Mutating a minibinder against a bacterial radical SAM protein

The target is a bacterial radical SAM protein: MTHSLHREGNLESLERDYVLFIYPARGFNYKGSAPKVRHLVELLYQAGPVNMIPTSLRRNMYSGVTNEEILESITVEGTRVYSVFNDREKLKQALILLKEADEGISIMVSGITDRVRELTAELGINPHMINLSLGIHGRTDRLAPADIRQFTTMCGHGVVSPHLVKDMLRRVKTGKVSAWDGSVLLAEPCTCGIFNPCRSAELLREKSPLYTVDRW

The starting minibinder has 67 residues: ERIYTAIFALDLNGKYKPKKKLTLEIYVAPDAEADDPDDVKKVSAKIEGDDLDDLIDLAEKLEDLFQ

Modelled complex:
Amino acid sequence: MTHSLHREGNLESLERDYVLFIYPARGFNYKGSAPKVRHLVELLYQAGPVNMIPTSLRRNMYSGVTNEEILESITVEGTRVYSVFNDREKLKQALILLKEADEGISIMVSGITDRVRELTAELGINPHMINLSLGIHGRTDRLAPADIRQFTTMCGHGVVSPHLVKDMLRRVKTGKVSAWDGSVLLAEPCTCGIFNPCRSAELLREKSPLYTVDRW
Amino acid sequence: ERIYTAIFALDLNGKYKPKKKLTLEIYVAPDAEADDPDDVKKVSAKIEGDDLDDLIDLAEKLEDLFQ
Repeated sequence: MTHSLHREGNLESLERDYVLFIYPARGFNYKGSAPKVRHLVELLYQAGPVNMIPTSLRRNMYSGVTNEEILESITVEGTRVYSVFNDREKLKQALILLKEADEGISIMVSGITDRVRELTAELGINPHMINLSLGIHGRTDRLAPADIRQFTTMCGHGVVSPHLVKDMLRRVKTGKVSAWDGSVLLAEPCTCGIFNPCRSAELLREKSPLYTVDRW
Repeated sequence: ERIYTAIFALDLNGKYKPKKKLTLEIYVAPDAEADDPDDVKKVSAKIEGDDLDDLIDLAEKLEDLFQ
């Protein structure tokens, strides 16, 4: 079960927010998977993900690791790779490349249900499992504000805290940090590699002028 | 309207053909005071079937029960 499941935002923002998983499955394609996963990662680099991490490394693109270090870390069978795409056409190209490589490794994609279904239909790919998010309910008044949760739900391990997001909104509002640099800082602690710094930069640009301590 | 997100498992070339299934997850912020105010409880269910559209439609109707 992955925490990529429930990312909050409006339609326009979430349409630019996809997670692609290279996910070897026990009993199906686990054996001999490391070199196959490495090959698929090389193909992902051609499509241009905005974030990526192998489970063998626990460091993402923004924590000081190189592409070479990522590839070299993929030595153990069953190593998973998590990647993020901010563009539907880049995600489509990634799926085409992975399909053409035909390595037999299981792939997962998360995003807006209708958008992913449209994309898989275009490629003739049939999903065999879906894990549907019905969202966050209950005493949501006790949670961080919804504007903050659009950032914090991009990390499934909760390490992008509401305090860090508020600090970054303030620093961007006051011109001390650019929206991009602020998003890289937010992405760095996300060890699962599913934080989307491009979407985060769009959100920081949109929301930082509106940020006030009293309302947030 | 409502925006639904999901994780899709894909068989890119039809090679292993596992049984189709749908799972649902709802995260519930607790009514009672919690140690971490951002802590939410996961409630999940599993529904199996051959038609993912019908399963998604059912799941969306079930979501209305939590409003």

All structures and binding outcomes here are computed predictions, with no measurements behind them.

The first candidate carries the binder mutations Glu33Asp and Leu52Ile. Loop residue Glu33 grazes target Arg142, while Leu52, in the helix, rests against target Pro127 and Ile130. The new binder is predicted to far outperform the starting design and becomes the current lead. Ile52 additionally reaches target His128, whereas Asp33 remains marginal. Better helix packing is a plausible reason, though neither mutation is tested alone.

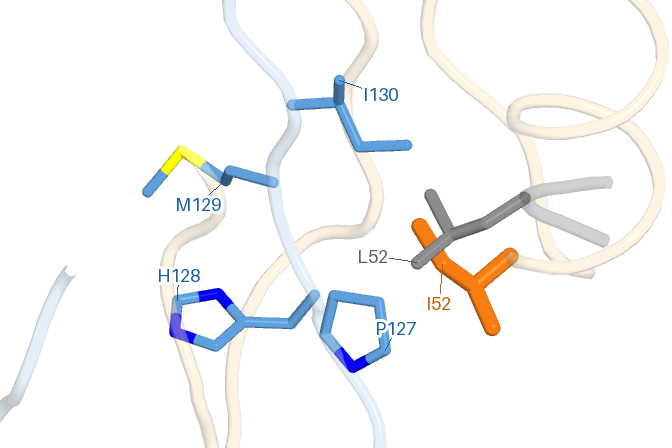
Leu52Ile near target Pro127, His128 and Ile130, with the old binder overlaid on the new pose (old side chain gray, new orange, target residues blue). In every panel, a dashed line is a polar contact in that particular model; the description keeps to bonds found in a majority of the models.

The next candidate combines Tyr4Phe, Tyr16Phe and Lys20Arg, all in loops. Tyr4 touches target Leu134, Tyr16 meets target Phe28 and His128, and Lys20 also meets that histidine. The predicted outcome for target engagement is a large loss. Phe4 keeps its contacts, but Phe16 leaves Phe28, and Arg20 trades His128 for a hydrogen bond to the backbone of target Pro127. Looser loop packing may be responsible.

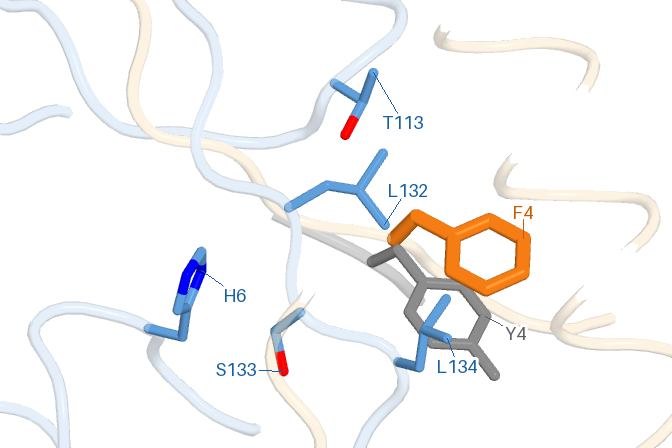
Tyr4Phe beside target Thr113 and Leu134.

Asp11Gln alters a loop residue whose backbone bonds to target Asn126, and Phe66Trp enlarges a helix residue lying against target Leu134. In this mutant, modelled binding is greatly diminished. Gln11 retains the backbone bond, but Trp66 finds no lasting contact, and binder residues 12 and 13 lose hydrogen bonds to target Lys99. Either disturbance could matter.

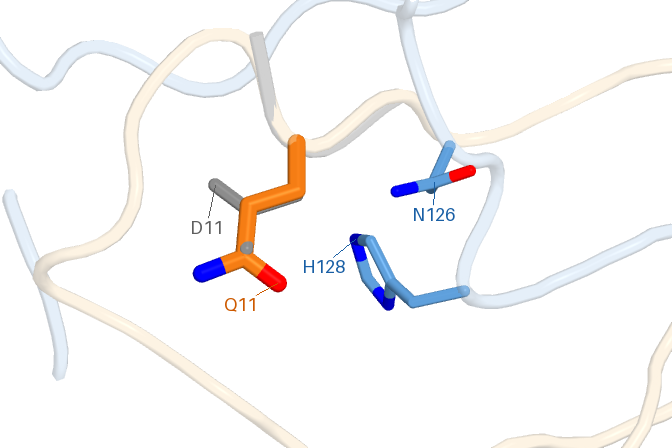
Asp11Gln with target Asn126 and His128.

Ile3Gln, Lys20Leu and Glu60Phe come next. Loop residue Ile3 nestles among target Asn10, Leu11, Leu14 and Ile112, Lys20 touches target His128, and helix residue Glu60 forms a salt bridge with target Arg117. The variant is dropped, as it is predicted to bind worse. Leu20 keeps its contact, but Gln3 retains only Leu11, and Phe60 meets target Thr113 instead of Arg117. Putting a polar group in a hydrophobic patch and removing a charge pair could both be costly.

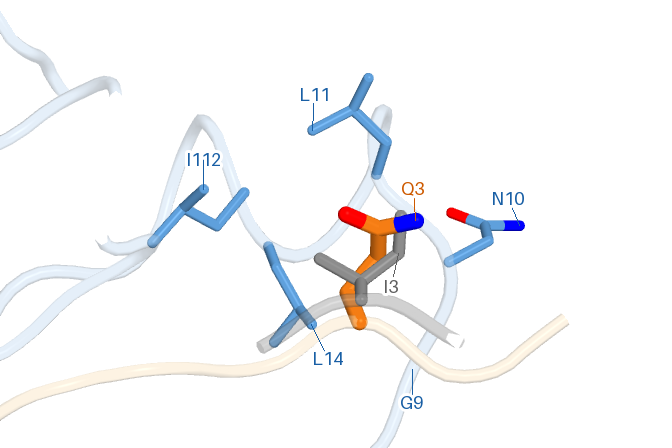
Ile3Gln among target Leu11, Leu14 and Ile112.

Another candidate pairs Tyr4Met with Glu60Arg. Tyr4 leans on target Leu134, while Glu60 is attracted by target Arg117 but lies near the like charge of target Asp114. The binder is predicted to perform much like the current lead, which stays. Met4 shifts to target Thr113 and Leu132, and Arg60 pairs with Asp114 while approaching Arg117. One attraction and one repulsion seem to have swapped places.

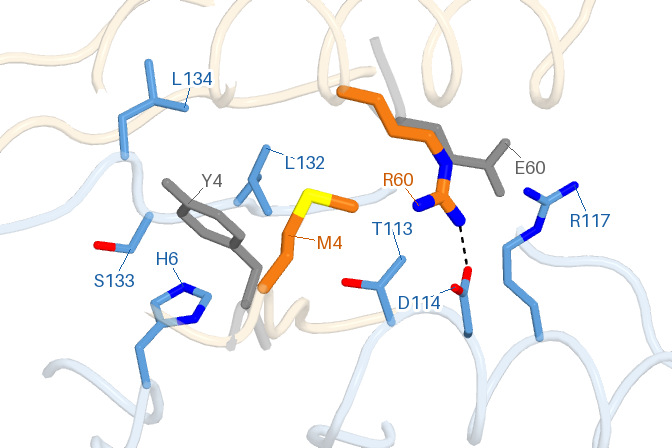
Tyr4Met and Glu60Arg with target Thr113, Asp114, Arg117 and Leu132.

Ala9Ile and Tyr27Leu change the binder's first and second strands, respectively. Ala9 sits against target Met108, His128 and Met129, and Tyr27 against target Ile136. The computed outcome is a large loss of binding. Both replacements keep these partners and their backbone hydrogen bonds, so their contacts do not explain the result. A branched side chain may crowd position 9.

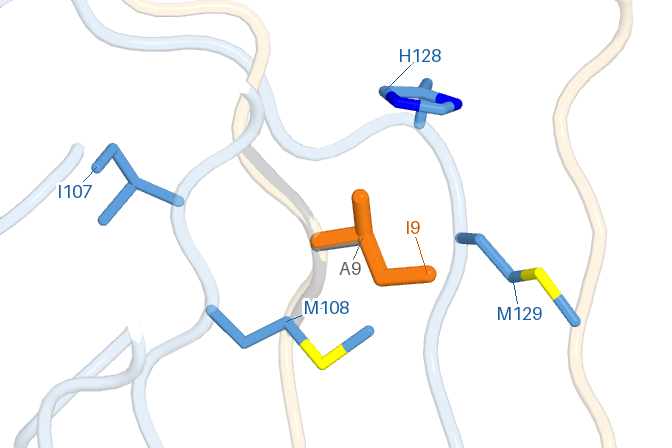
Ala9Ile beside target Met108, His128 and Met129.

Ala9Leu changes the same alanine, together with Leu62Val at a helix position that only brushes target Leu134. Predicted binding is sharply diminished. Neither position changes partners, although binder Ile52 loses target His128, as it did in the previous candidate. The two results suggest little room at position 9, but each involves a second mutation.

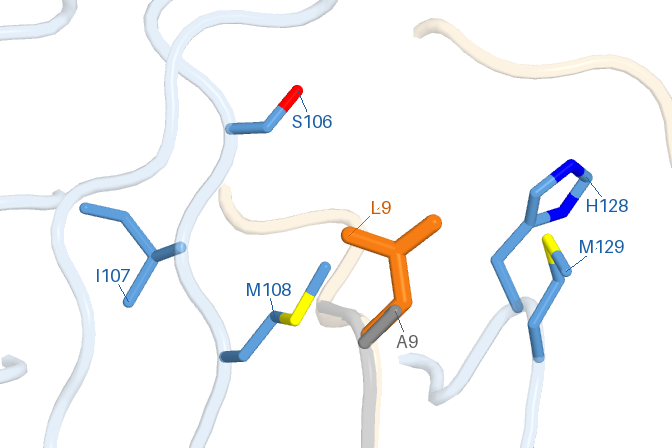
Ala9Leu with target Ile107, Met108, His128 and Met129.

The following candidate carries Tyr4Ile, Leu12Tyr and Glu60Ser. Loop residue Leu12 lies among target Leu98, Lys99, Ile107 and Ile125, while Tyr4 and Glu60 engage target Leu134 and Arg117, respectively. This variant is expected to bind worse and is discarded. Tyr12 keeps its neighbors but loses a backbone hydrogen bond to Lys99, Ile4 leaves Leu134, and Ser60 makes no stable contact. The larger ring may displace the loop, though the other losses could also contribute.

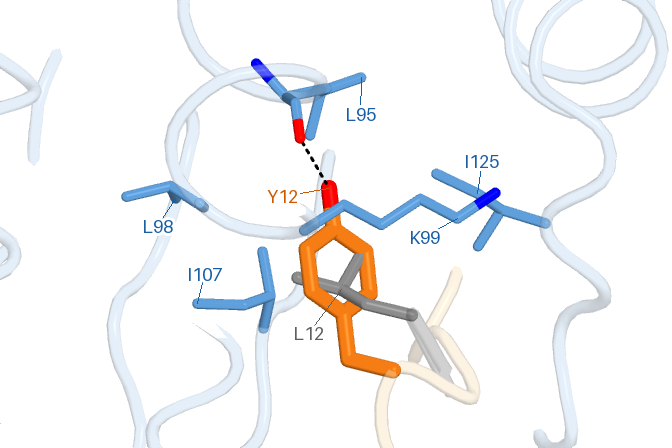
Leu12Tyr among target Leu98, Lys99, Ile107 and Ile125.

Lys15Asn, Tyr27Met and Ala29Ile are assessed together. Loop residue Lys15 forms a salt bridge with target Asp102, Tyr27 touches target Ile136, and Ala29, just past the second strand, meets target Arg139 and Leu143. The binder is predicted to fall far short of the current lead. Met27 retains its contacts and Ile29 adds target Ile136 and Arg142, but neutral Asn15 cannot keep the salt bridge. That loss, or crowding at position 29, may outweigh the added packing.

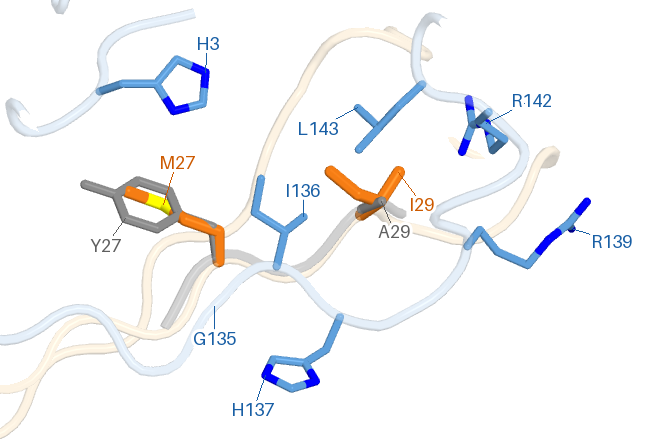
Ala29Ile and Tyr27Met near target Ile136, Arg139, Arg142 and Leu143.

Tyr4Trp enlarges the ring beside target Leu134, and Pro37Met replaces a loop proline that skims target Arg142 and Leu143. The predicted effect on engagement is a loss. Trp4 adds target Leu132, while Met37 finds no consistent partner. Giving up proline's rigidity without gaining a contact is one possible cause.

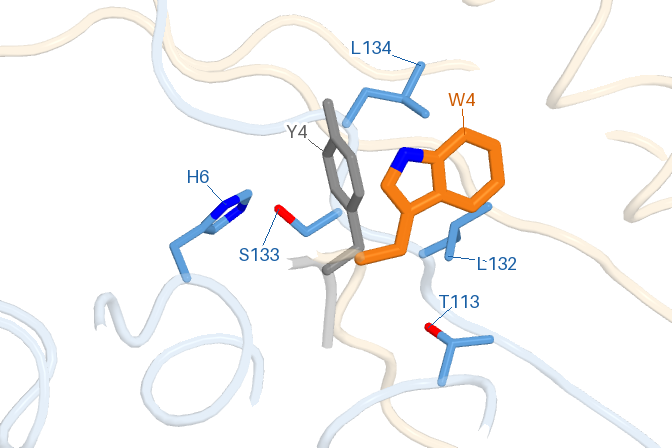
Tyr4Trp beside target Thr113, Leu132 and Leu134.

Ile7Gly, Leu24Trp and Asp38Met follow. Strand residues Ile7 and Leu24 touch target Met108 and Leu132, respectively, while loop residue Asp38 has no regular partner. The mutant's computed binding is greatly diminished. Trp24 adds target Leu134 and Met38 grazes target Leu143, but Gly7 keeps only its backbone bond to target Asn131. Glycine removes packing and generally destabilizes strands, making it a likely contributor.

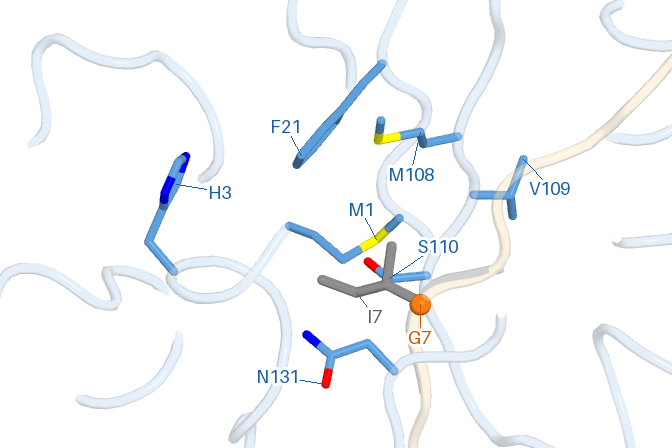
Ile7Gly near target Met108, Ser110 and Asn131.

The next candidate combines Tyr4Met, Ala6Ser and Thr23Ile. Tyr4 touches target Leu134, and strand residues Ala6 and Thr23 touch target Leu132 and Asn131, respectively. This variant is predicted to bind better and is kept as the current lead. Ser6 hydrogen-bonds to target Thr113 through both side chain and backbone, Ile23 adds target Met129, and Met4 meets Thr113 and Leu132. Since Tyr4Met brought no gain alongside Glu60Arg, the new hydroxyl or the added hydrophobic contact at position 23 seems the likelier source.

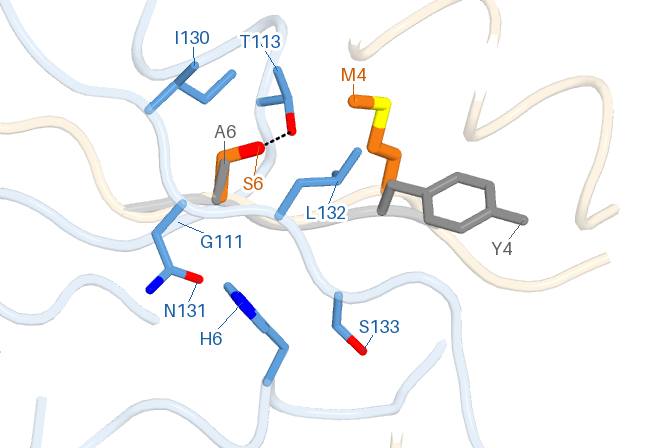
Ala6Ser and Tyr4Met with target Gly111, Thr113 and Leu132.

Glu25Asn is then paired with Glu60Arg. Glu25, in the second strand, hydrogen-bonds to target Asn131, and Glu60 still pairs with target Arg117. The modelled binder performs about like the current lead, so neither mutation is retained. Asn25 keeps the Asn131 bond and adds one to the backbone of target Leu132, while Arg60 switches to target Asp114. These polar arrangements appear roughly equivalent.

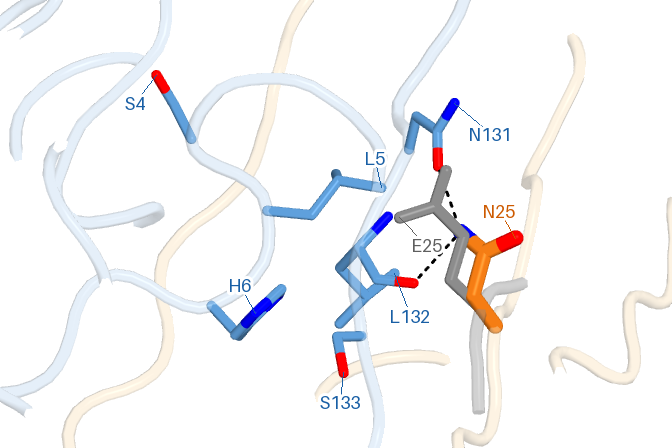
Glu25Asn beside target Asn131 and Leu132.

Pro37Leu and Glu63Asp alter the loop proline, now against target Arg142, and a helix residue at the fringe of target residues 132 to 134. The predicted outcome is an improvement, and both mutations enter the current lead. Asp63 remains peripheral, whereas Leu37 reaches target Leu5, Thr152 and Thr153. Covering this new patch probably helps, since methionine at position 37 found no such footing, though Pro37Leu is not tested alone.

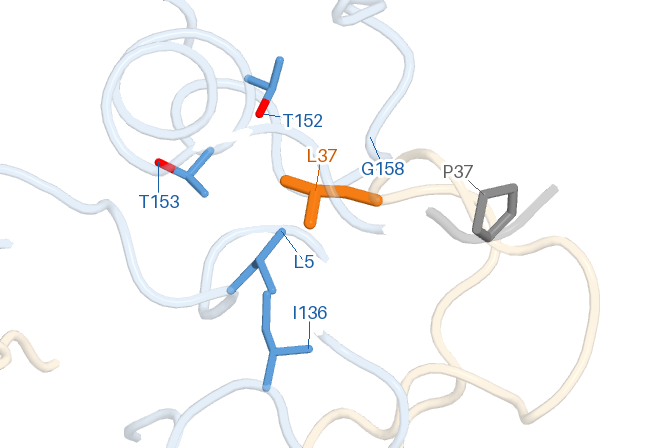
Pro37Leu near target Leu5, Thr152 and Thr153, with the old binder overlaid on the new pose.

Ser6Ala, Leu37Gly and Glu60Lys change the serine bonded to target Thr113, the leucine on that patch, and the glutamate paired with target Arg117. Predicted binding is diminished. Ala6 loses its hydrogen bonds to Thr113, Gly37 loses the patch, and Lys60 pairs with target Asp114. Because earlier candidates tolerated a positive charge at position 60, the first two mutations are the stronger suspects.

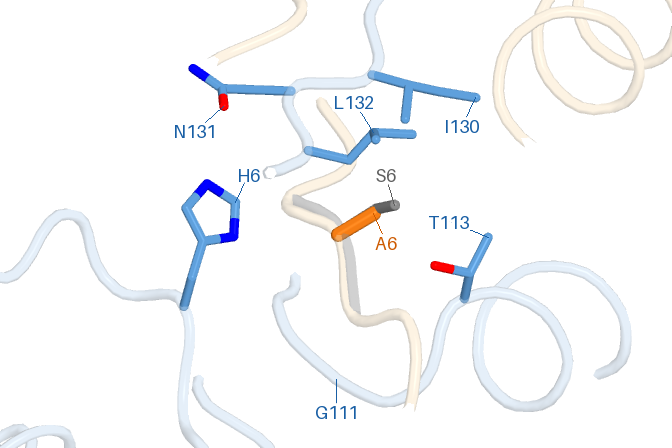
Ser6Ala beside target Gly111, Thr113 and Ile130.

Another candidate carries Leu12Val, Val28Thr and Ile52Gly. Leu12 spans target Leu98, Lys99, Ile107 and Ile125, strand residue Val28 brushes target His137, and Ile52 covers target residues 127 to 129. The variant is dropped, with far worse predicted binding. Thr28 changes little, but Val12 no longer reaches Leu98 or Lys99, and Gly52 merely grazes target Ile130. Shortening two hydrophobic anchors probably leaves both sites underfilled.

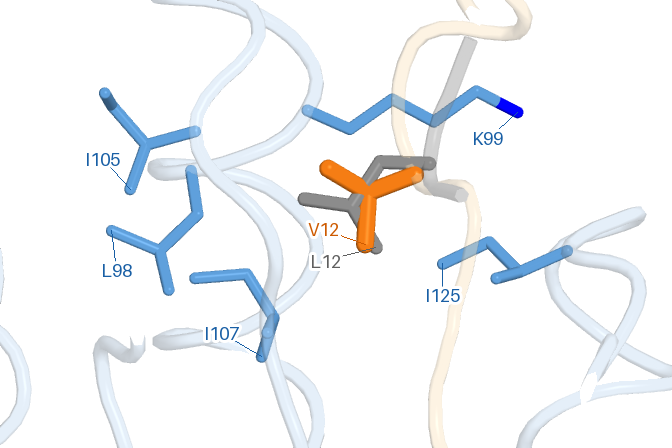
Leu12Val among target Leu98, Lys99, Ile107 and Ile125.

Ser6Arg and Asn13Trp replace the serine bonded to target Thr113 and a loop asparagine bonded to target Lys99 and Asp102. The binder is predicted to underperform the current lead. Those hydrogen bonds disappear, with Arg6 lying against target Ile130 and Leu132, and Trp13 against target Phe28 and Gly104. Binder residues 3 to 5 also shift toward target residues 7 to 9. The new contacts apparently cannot replace the bonds made by small polar side chains.

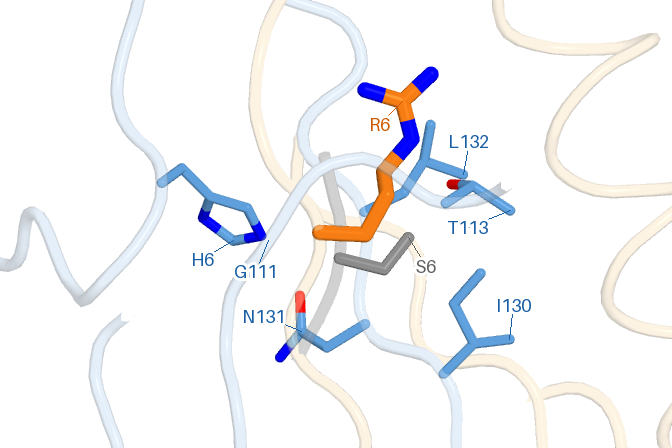
Ser6Arg near target Thr113, Ile130 and Leu132.

The best design therefore carries Tyr4Met, Ala6Ser, Thr23Ile, Glu33Asp, Pro37Leu, Leu52Ile and Glu63Asp. It is predicted to bind far better than the starting design, with a confidently modelled interface.

Its sequence is: ERIMTSIFALDLNGKYKPKKKLILEIYVAPDADADDLDDVKKVSAKIEGDDIDDLIDLAEKLDDLFQ

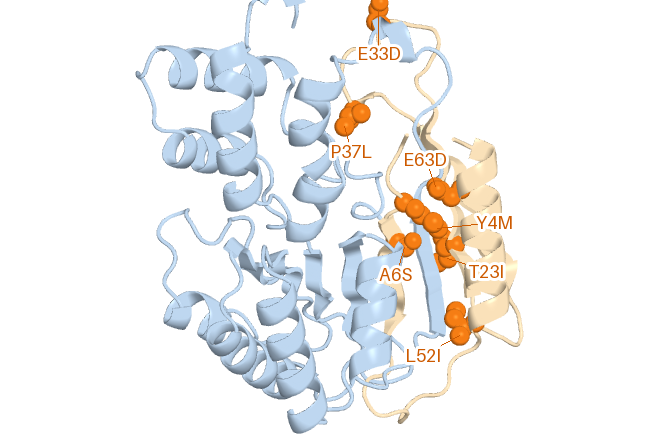
The final complex, with the target pale blue, the binder pale orange and side chains that differ from the start as orange spheres.

The predictions favor a binder whose two strands pair backbone to backbone with target residues 107 to 113 and 128 to 137. Hydrophobic side chains support this pairing: binder Ile3 by target Leu11 and Ile112, Ile7 by target Met108, Leu12 by target Leu98 and Ile107, Ile23 by target Met129, Leu37 by target Thr152 and Thr153, and Ile52 by target Pro127 and His128. Binder Phe8 and Leu10 also pack extensively, although neither is varied. The favored polar residues are Ser6 facing target Thr113, and Asn13 and Lys15 facing target Asp102. Binder position 60 appears to accept either charge, since target Asp114 and Arg117 both lie within reach.

The predictions disfavor enlarging binder Ala9, resizing Leu12, making position 3 polar, placing bulky residues at 6 and 13, and trimming positions 7, 37 or 52 to glycine. Because every candidate combines mutations, each of these preferences remains an inference.